# A nanobody on the surface of a cupin protein

The surface this nanobody covers is a patchwork of strands, loops and helical turns, where charged side chains lie among prolines, tyrosines and aliphatic residues. It belongs to an (S)-ureidoglycine aminohydrolase cupin domain-containing protein from Actinomycetes.

Target sequence: MTISDVQVLAKGEGVAVIPPPTDYAEVSPGWREVEHRARLEVPGALAAAWEGVPGSVRIPRWPYHEVCVLLRGRVAIEDAEGGRREFGAGESFLVPAGFDGWWHTLEATEKIFVAIPGGAA

Starting nanobody (VHH): EVQLVESGGGLVQAGGSLRLSCAASGFTFSLRVMYWYRQAPGKQRVVVASIDSEGDTDYSNSVKGRFTISRDNAKNTVYLQMNSLKPEDTAVYYCAREKSKLNPFELHWGQGTQVTVSS

Co-folded model of the target and the binder:
């Protein structure tokens, strides 16, 4: 392998993925996002740049451990009981696999995320 | 319900060409990123190429410049044009898509089509 195998995580790089809104349990009107995924030879992780506009999605069982590093904007994570935390640019957090809750994009946001399978099934 | 059916595989001499097709049904094809994977004997399945809903493509380094992925949304079909084939390209080729955003590490697979490149 050489330097040419090193992949940039940024808007316009890699594989652009727009998850269909019908893949979410609930999604606010006008929800928009784009993932810019690094190409991995085998399924087993996701690493991507992401952008999204204000809106919310319901994820009743977070499908992976998700490490988020916010570059711009503001988001909130809300649990099923209404507990809520906000994060802004420069902050990083992990949503554990199986978390039942919401992602709220509060402002136009850009992040880097890494998704890691939750283990035993 | 979701079905992916590959065709167009066969035996070809090194330096030759093949065109693979994948007929898709049971989902909204135009919204999904489509992949070609391949599995050489005794190896893991690995990604070869992808094409997103906007038609933008990406390729593994081993096939860049030789393989071209394309899609025809009117026919619900994804293609892989394989040129300048090498014996190392011998594998079963699979069409794939992600099951959903909420199951992104699980894929729907076709049954595969064999490509054999002789020297």
């Amino acid at each position: 392998m050489t330097i040419s195998d090193v992949q940039v995580l940024a808007k316009g790089e890699g594989v652009a993925v727009i998850p269909p809104p019908t893949d979410y349990a609930e999604v606010s009107p006008g929800w928009r996002e784009v993932e810019h995924r690094a190409r991995l030879e085998v399924p087993g992780a996701l690493a991507a740049a992401w952008e999204g506009v204000p809106g919310s999605v319901r994820i009743p069982r977070w499908p992976y451990h998700e490490v988020c590093v916010l570059l711009r904007g503001r988001v909130a994570i809300e649990d099923a009981e209404g507990g809520r935390r906000e994060f802004g640019a420069g902050e990083s957090f992990l949503v554990p696999a199986g978390f039942d809750g919401w992602w709220h994009t509060l402002e136009a946001t850009e992040k880097i995320f890494v998704a890691i399978p939750g283990g035993a099934a | 319900e979701v079905q992916l059916v590959e065709s167009g595989g066969g035996l070809v001499q090194a330096g030759g060409s093949l065109r693979l097709s994948c007929a898709a049904s049971g989902f909204t094809f135009s919204l999904r990123v489509m992949y070609w994977y391949r599995q050489a004997p005794g190896k893991q399945r690995v990604v070869v190429a992808s094409i997103d809903s906007e038609g933008d493509t990406d390729y593994s380094n081993s096939v860049k410049g030789r393989f071209t992925i394309s899609r025809d949304n009117a026919k619900n079909t994804v293609y892989l044009q394989m040129n300048s084939l090498k014996p190392e390209d011998t594998a079963v080729y699979y069409c794939a898509r992600e099951k959903s955003k909420l199951n992104p590490f699980e894929l729907h697979w076709g049954q595969g089509t064999q490509v054999t490149v002789s020297s």

Residues are numbered sequentially along each chain, without an antibody numbering scheme. Of the nanobody's binding loops, CDR1 lies against target V17, P20 and D23, while CDR2 meets target V15 and R39. CDR3 reaches from target D23, E35 and R37 to a largely nonpolar patch around target L46 and Y64. The framework also takes part, with binder V47 pairing backbone to backbone with target E41.

All structures and binding effects described here are computed, and none has been tested by experiment. Each step makes a swap in the current lead, the best design so far, and is judged against it. Only improvements are carried forward.

## CDR1, CDR3 and the surface around target D23

Step 1 makes the swap R32→A in CDR1, which is predicted to weaken binding greatly. The binder's arginine rests against target P20 and forms a salt bridge with target D23. Alanine has neither the reach nor the charge for this, which may be why the model finds no reliable placement for the variant.

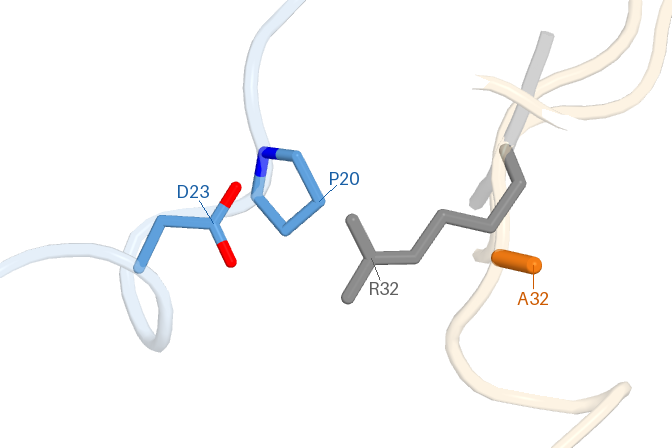
Binder swap R32→A beside target P20 and D23, with the old side chain in gray, the new one in orange and target residues in blue. Here and below, any dashes link polar atoms that lie close in one sampled model; the discussion ignores those that don't recur across predictions.

Step 2, V33→I at the next CDR1 position, is disfavored by the calculation. Valine makes a nonpolar contact with target V17, whereas the isoleucine variant has no dependable bound structure. Isoleucine is just as suited to a hydrophobic partner, so the result suggests that there is little room for its extra carbon.

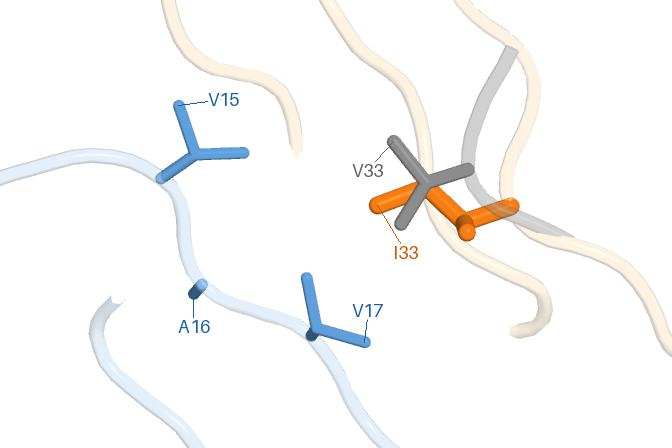
Binder swap V33→I with target V15, A16 and V17.

In step 3, R32→D is predicted to destabilize the complex. An acid replaces the positive partner of target D23, plausibly turning attraction into repulsion and shortening the reach toward target P20. The variant's geometry is uncertain, and the contacts do not explain why it suffers less than the alanine variant.

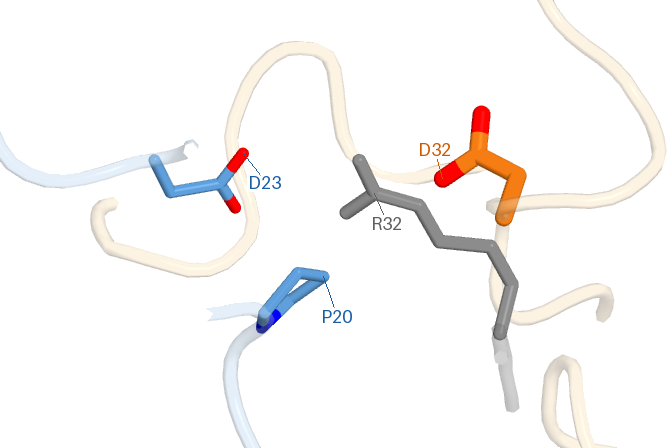
Binder swap R32→D with target P20 and D23.

Step 4 moves to CDR3 with S100→Y, and the variant underperforms in silico. The small serine sits against target D23. With tyrosine, the nanobody cannot be positioned with confidence, perhaps because the ring crowds a place where the loop runs close to the target.

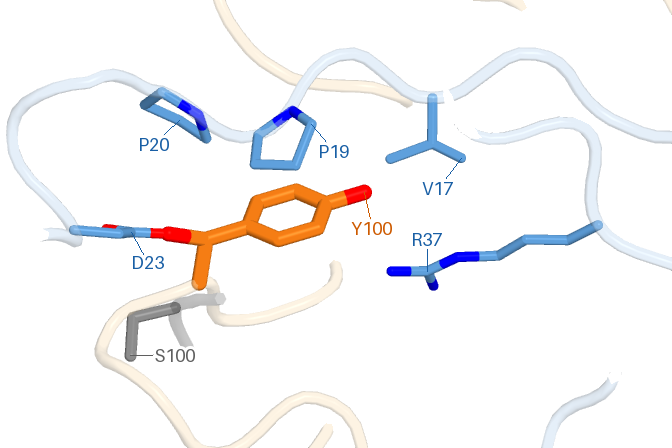
Binder swap S100→Y with target V17, P19, P20, D23 and R37.

Step 5 tries R32→F, which the calculation strongly disfavors. An aromatic ring could in principle stack on target P20, but it cannot replace the salt bridge to target D23, and no convincing complex emerges. Since small, acidic and aromatic replacements all fall short, the position probably needs arginine's combination of length and positive charge.

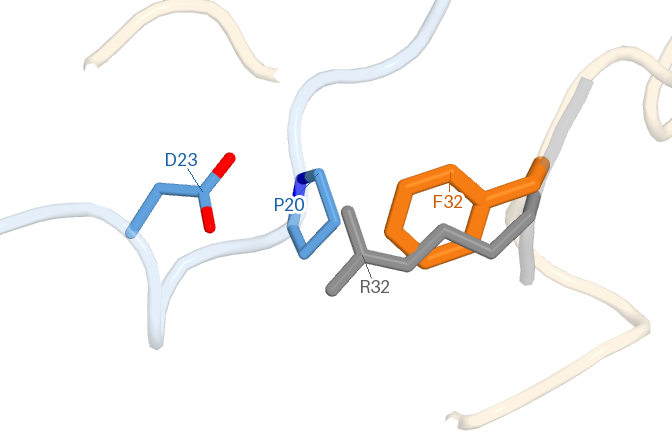
Binder swap R32→F with target P20 and D23.

With K101→W in CDR3, the design of step 6 is predicted to bind far more weakly. The lysine lies against target P19, D23 and Y24, and its backbone forms a hydrogen bond to target D23. It also makes a salt bridge with target E35 and a hydrogen bond with target Y64, despite the like charge of target R37 nearby. Bulky, neutral tryptophan seems a poor match for this polar site, and its own contacts remain unresolved.

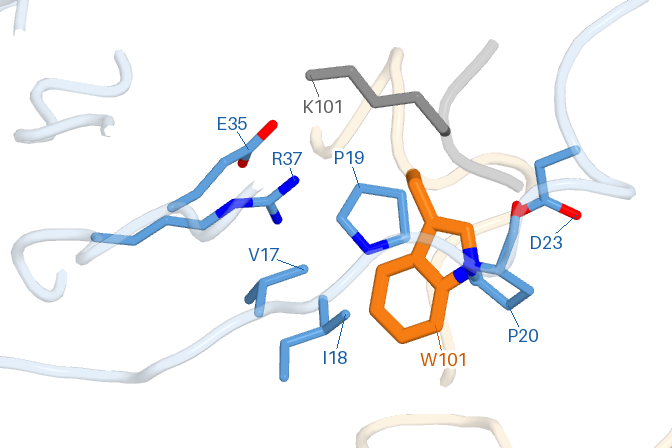
Binder swap K101→W with target residues including P19, D23, E35 and R37.

## Along the CDR3 loop

Step 7, L107→Y toward the end of CDR3, is predicted to strengthen binding, and this design becomes the current lead. Leucine only grazes target P43, and tyrosine has no consistent target contact at this stage. The backbone hydrogen bond from binder Y59 to target R39 is also lost, so the contacts do not explain the gain. An effect on the shape of CDR3 is one possibility.

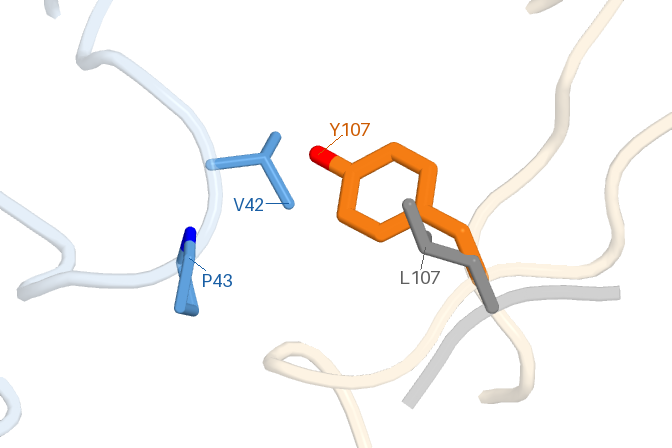
Binder swap L107→Y with target V42 and P43.

In step 8, P104→S is predicted to destabilize the complex severely. Both proline and serine touch target Y64, and binder L102 even gains a contact with target D23. The cause may lie in the backbone: proline's ring restricts the shapes CDR3 can take, while serine is more flexible and also offers less nonpolar surface.

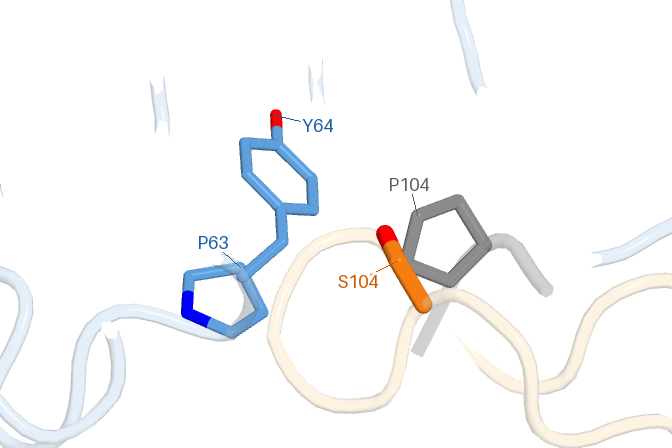
Binder swap P104→S with target P63 and Y64.

Step 9 makes the swap Y107→S, which underperforms in silico by a wide margin. The tyrosine has no persistent target contact to lose, yet with serine the nanobody's placement becomes unreliable. Tyrosine, leucine and serine rank in order of size, which suggests that bulk here supports the loop. Binder Y107 stays.

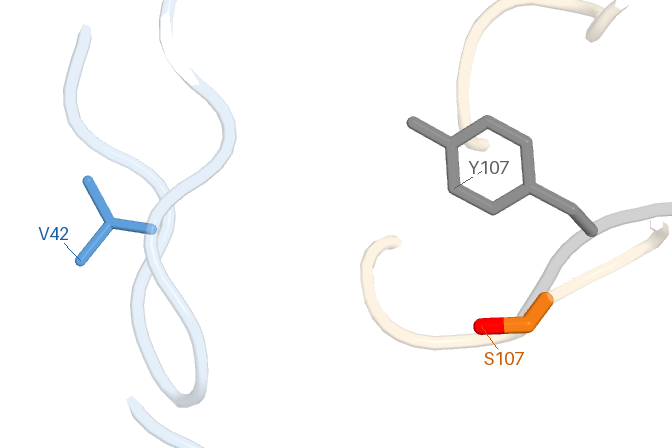
Binder swap Y107→S with target V42.

Step 10 repeats K101→W, now alongside binder Y107, and it is strongly disfavored by the calculation. In the current lead, lysine keeps the same partners, including target E35 and Y64, while tryptophan again yields no trustworthy structure. The change farther along CDR3 does not appear to relax the demands of this site.

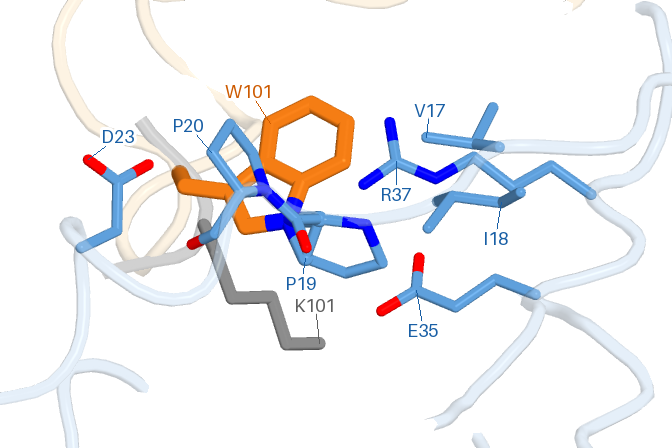
Binder swap K101→W with target residues including P19, D23, E35 and R37.

## CDR2 and the polar contacts of CDR3

Step 11, D58→T in CDR2, is predicted to weaken binding. Aspartate touches target V15 and R39 and forms a salt bridge with that arginine. Threonine touches target G14 and V15 but gives up the arginine, and binder L102 loses contact with target Y24. The missing charge pair is the likeliest cause.

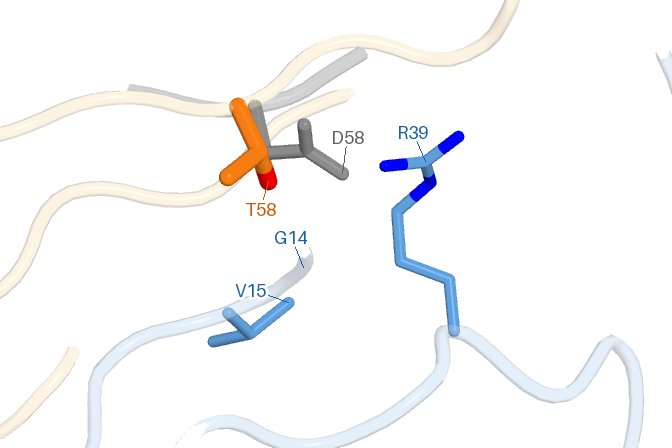
Binder swap D58→T with target G14, V15 and R39.

In step 12, the CDR2 swap S50→T leaves predicted binding about the same. Serine only brushes target V15 in the current lead, and threonine, with its added methyl group, sits more fully against it. The fuller contact brings no clear benefit, so serine is retained.

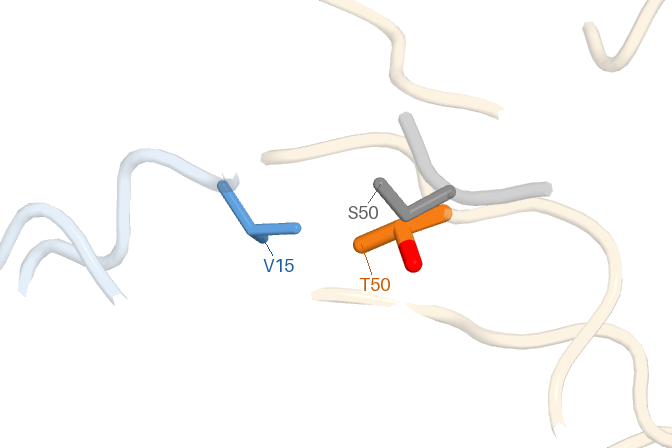
Binder swap S50→T with target V15.

Step 13 returns to CDR3 with K101→S, and the variant is predicted to bind more weakly. Serine still touches target P19 and makes hydrogen bonds to target D23 and, through its backbone, target R37. However, the links to target Y24, E35 and Y64 disappear. The loop also adjusts: binder L102 trades target P63 for target D23, binder N103 picks up target P63, and binder F105 leaves target G44. The new contacts apparently cannot make up for lysine's long, charged side chain.

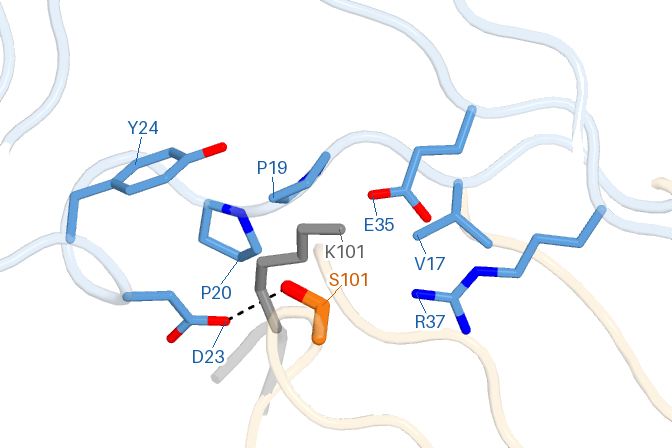
Binder swap K101→S with target residues including P19, D23, Y24, E35 and R37.

Step 14, E54→G in CDR2, is favored by the calculation and joins L107→Y in the current lead. Glutamate makes only a glancing contact with target I18, and glycine makes no lasting one, so no new contact accounts for the gain. Removing a charge with no partner, or letting the loop turn more easily, might be responsible.

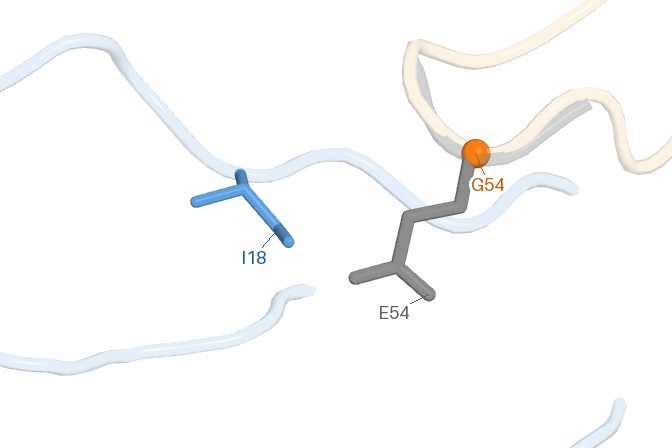
Binder swap E54→G with target I18.

## CDR3 around target Y64

In step 15, K101→Q is predicted to weaken binding sharply. Glutamine touches only target P20, giving up lysine's whole network, including the bonds to target E35 and Y64. Binder L102 and N103 gain contacts with target D23 and P63, respectively, but binder L31 leaves target P20. In the framework, binder V46 loses its contact with target E41, and binder V47 loses its backbone hydrogen bond to the same residue. Every replacement tried for this lysine removes the positive charge, and glutamine suggests that a long polar chain alone is insufficient.

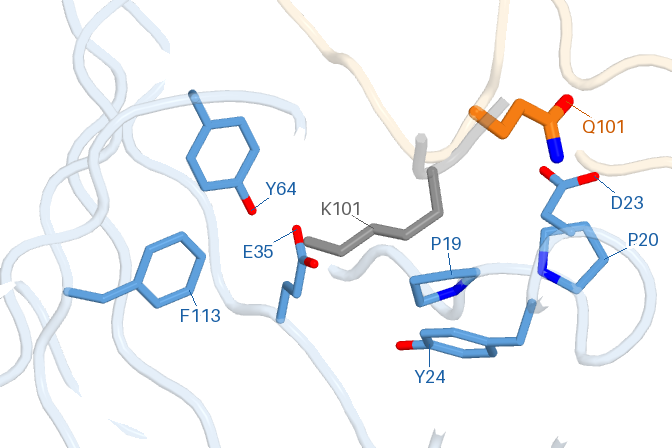
Binder swap K101→Q with target residues including P20, D23, E35 and Y64.

Step 16 introduces F105→Y, which is heavily disfavored by the calculation. Phenylalanine nestles among target G44, A45, L46, Y64, A115 and P117, a mostly hydrophobic pocket. Tyrosine adds only a hydroxyl group, yet the bound arrangement becomes uncertain. The pocket probably lacks either space or a hydrogen-bonding partner for that group.

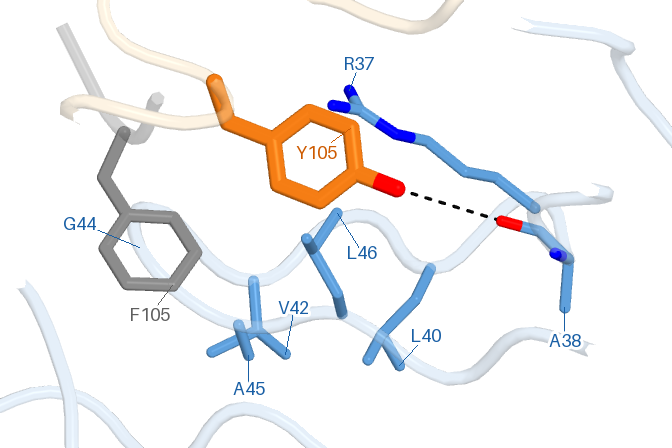
Binder swap F105→Y with target residues including G44, A45 and L46.

With F105→P, the design of step 17 greatly underperforms in silico. Proline is largely nonpolar, but it is much shorter than phenylalanine and constrains the backbone. No well-defined complex results, presumably because the pocket goes unfilled or the loop is distorted. Together with the tyrosine result, this points to a need for both size and a nonpolar tip.

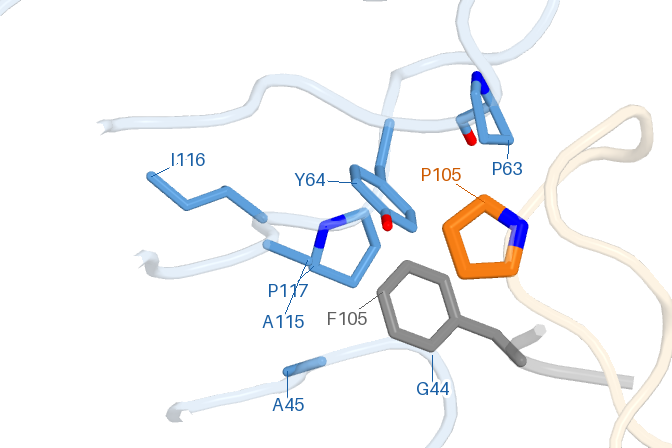
Binder swap F105→P with target residues including G44, A45, Y64, A115 and P117.

## CDR2 and CDR1 beside the main contacts

Step 18, D56→G in CDR2, is predicted to stabilize the complex substantially, and the swap enters the current lead. Neither aspartate nor glycine holds a steady contact with the target. Elsewhere, binder framework residue N61 gains a hydrogen bond to the backbone of target S4, though this may not explain so large a gain. As at binder position 54, added backbone freedom or reduced negative charge could help, and the swap does not separate the two.

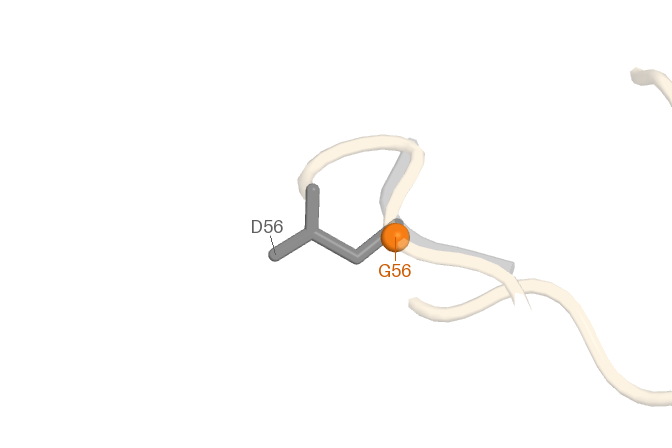
Binder swap D56→G, with no target residue close enough to be drawn.

In step 19, the CDR1 swap Y35→V gives a design predicted to bind much more weakly, and it is not kept. Tyrosine only skims target V15 and R37, and valine has no stable contact, but the whole nanobody shifts. Binder Y37 and R45 gain hydrogen bonds to target E41, while binder R32 loses target P20 and D23 and binder V33 loses target V17. The tyrosine ring therefore seems to maintain the orientation that lets CDR1 reach the target.

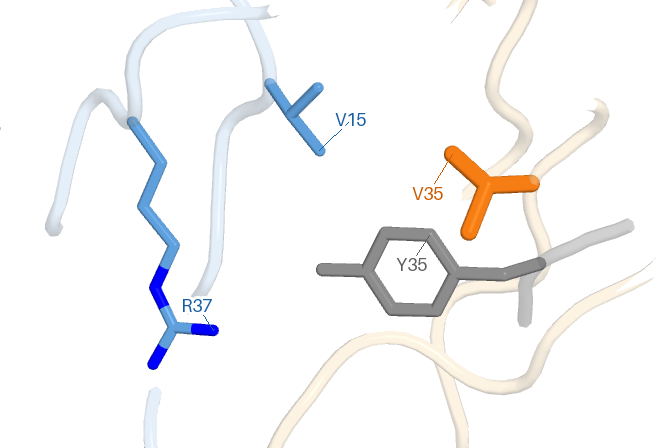
Binder swap Y35→V with target V15 and R37.

## The interface as a whole

The best design is that of step 18, which carries E54→G/D56→G/L107→Y and is predicted to bind far more tightly than the starting nanobody.

Final sequence: EVQLVESGGGLVQAGGSLRLSCAASGFTFSLRVMYWYRQAPGKQRVVVASIDSGGGTDYSNSVKGRFTISRDNAKNTVYLQMNSLKPEDTAVYYCAREKSKLNPFEYHWGQGTQVTVSS

Its interface is modeled with confidence and preserves the original salt bridges. In this structure, binder Y107 and Y37 both rest against target P43, and the backbone hydrogen bond from binder Y59 to target R39 is present again. All the retained swaps lie at positions that had little or no target contact when they were changed.

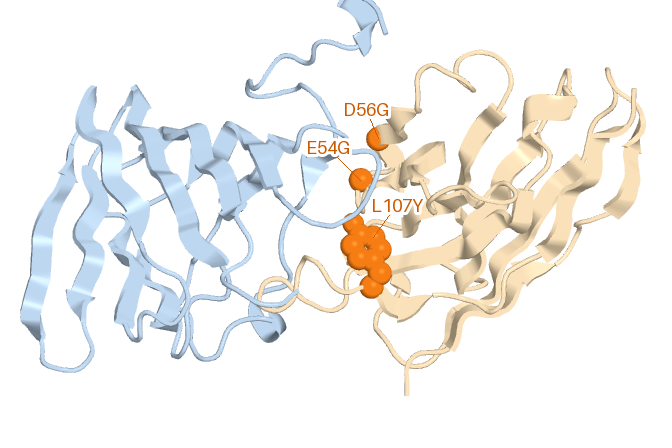
The whole final complex, with the target in pale blue, the binder in pale orange and the changes E54→G/D56→G/L107→Y as orange spheres.

## What this target wants from a binder

The predictions favor a CDR3 that combines a charged anchor with a hydrophobic one. Binder K101 supplies a long, positive side chain for target E35 and Y64, and binder F105 places a plain aromatic ring in the pocket around target L46 and A115. Around them, the calculation prefers a small serine at binder position 100, a rigid proline at 104 and a large tyrosine at 107.

Outside CDR3, the favored designs pair binder R32 with target D23 and binder D58 with target R39. They keep the compact binder V33 against target V17, with the bulky binder Y35 as a likely support. Glycine is preferred to the original acids at binder positions 54 and 56, while 50 accepts serine or threonine. The salt bridge from binder E98 to target R37 and the framework pairing with target E41 also appear in the final model, although no swap tests them directly.

The predictions argue against removing a charge that has a partner, enlarging binder V33 or S100, replacing binder P104, or giving the ring of binder F105 a polar tip. They also argue against shrinking binder Y35 or Y107, which appear to matter more than their modest target contacts suggest.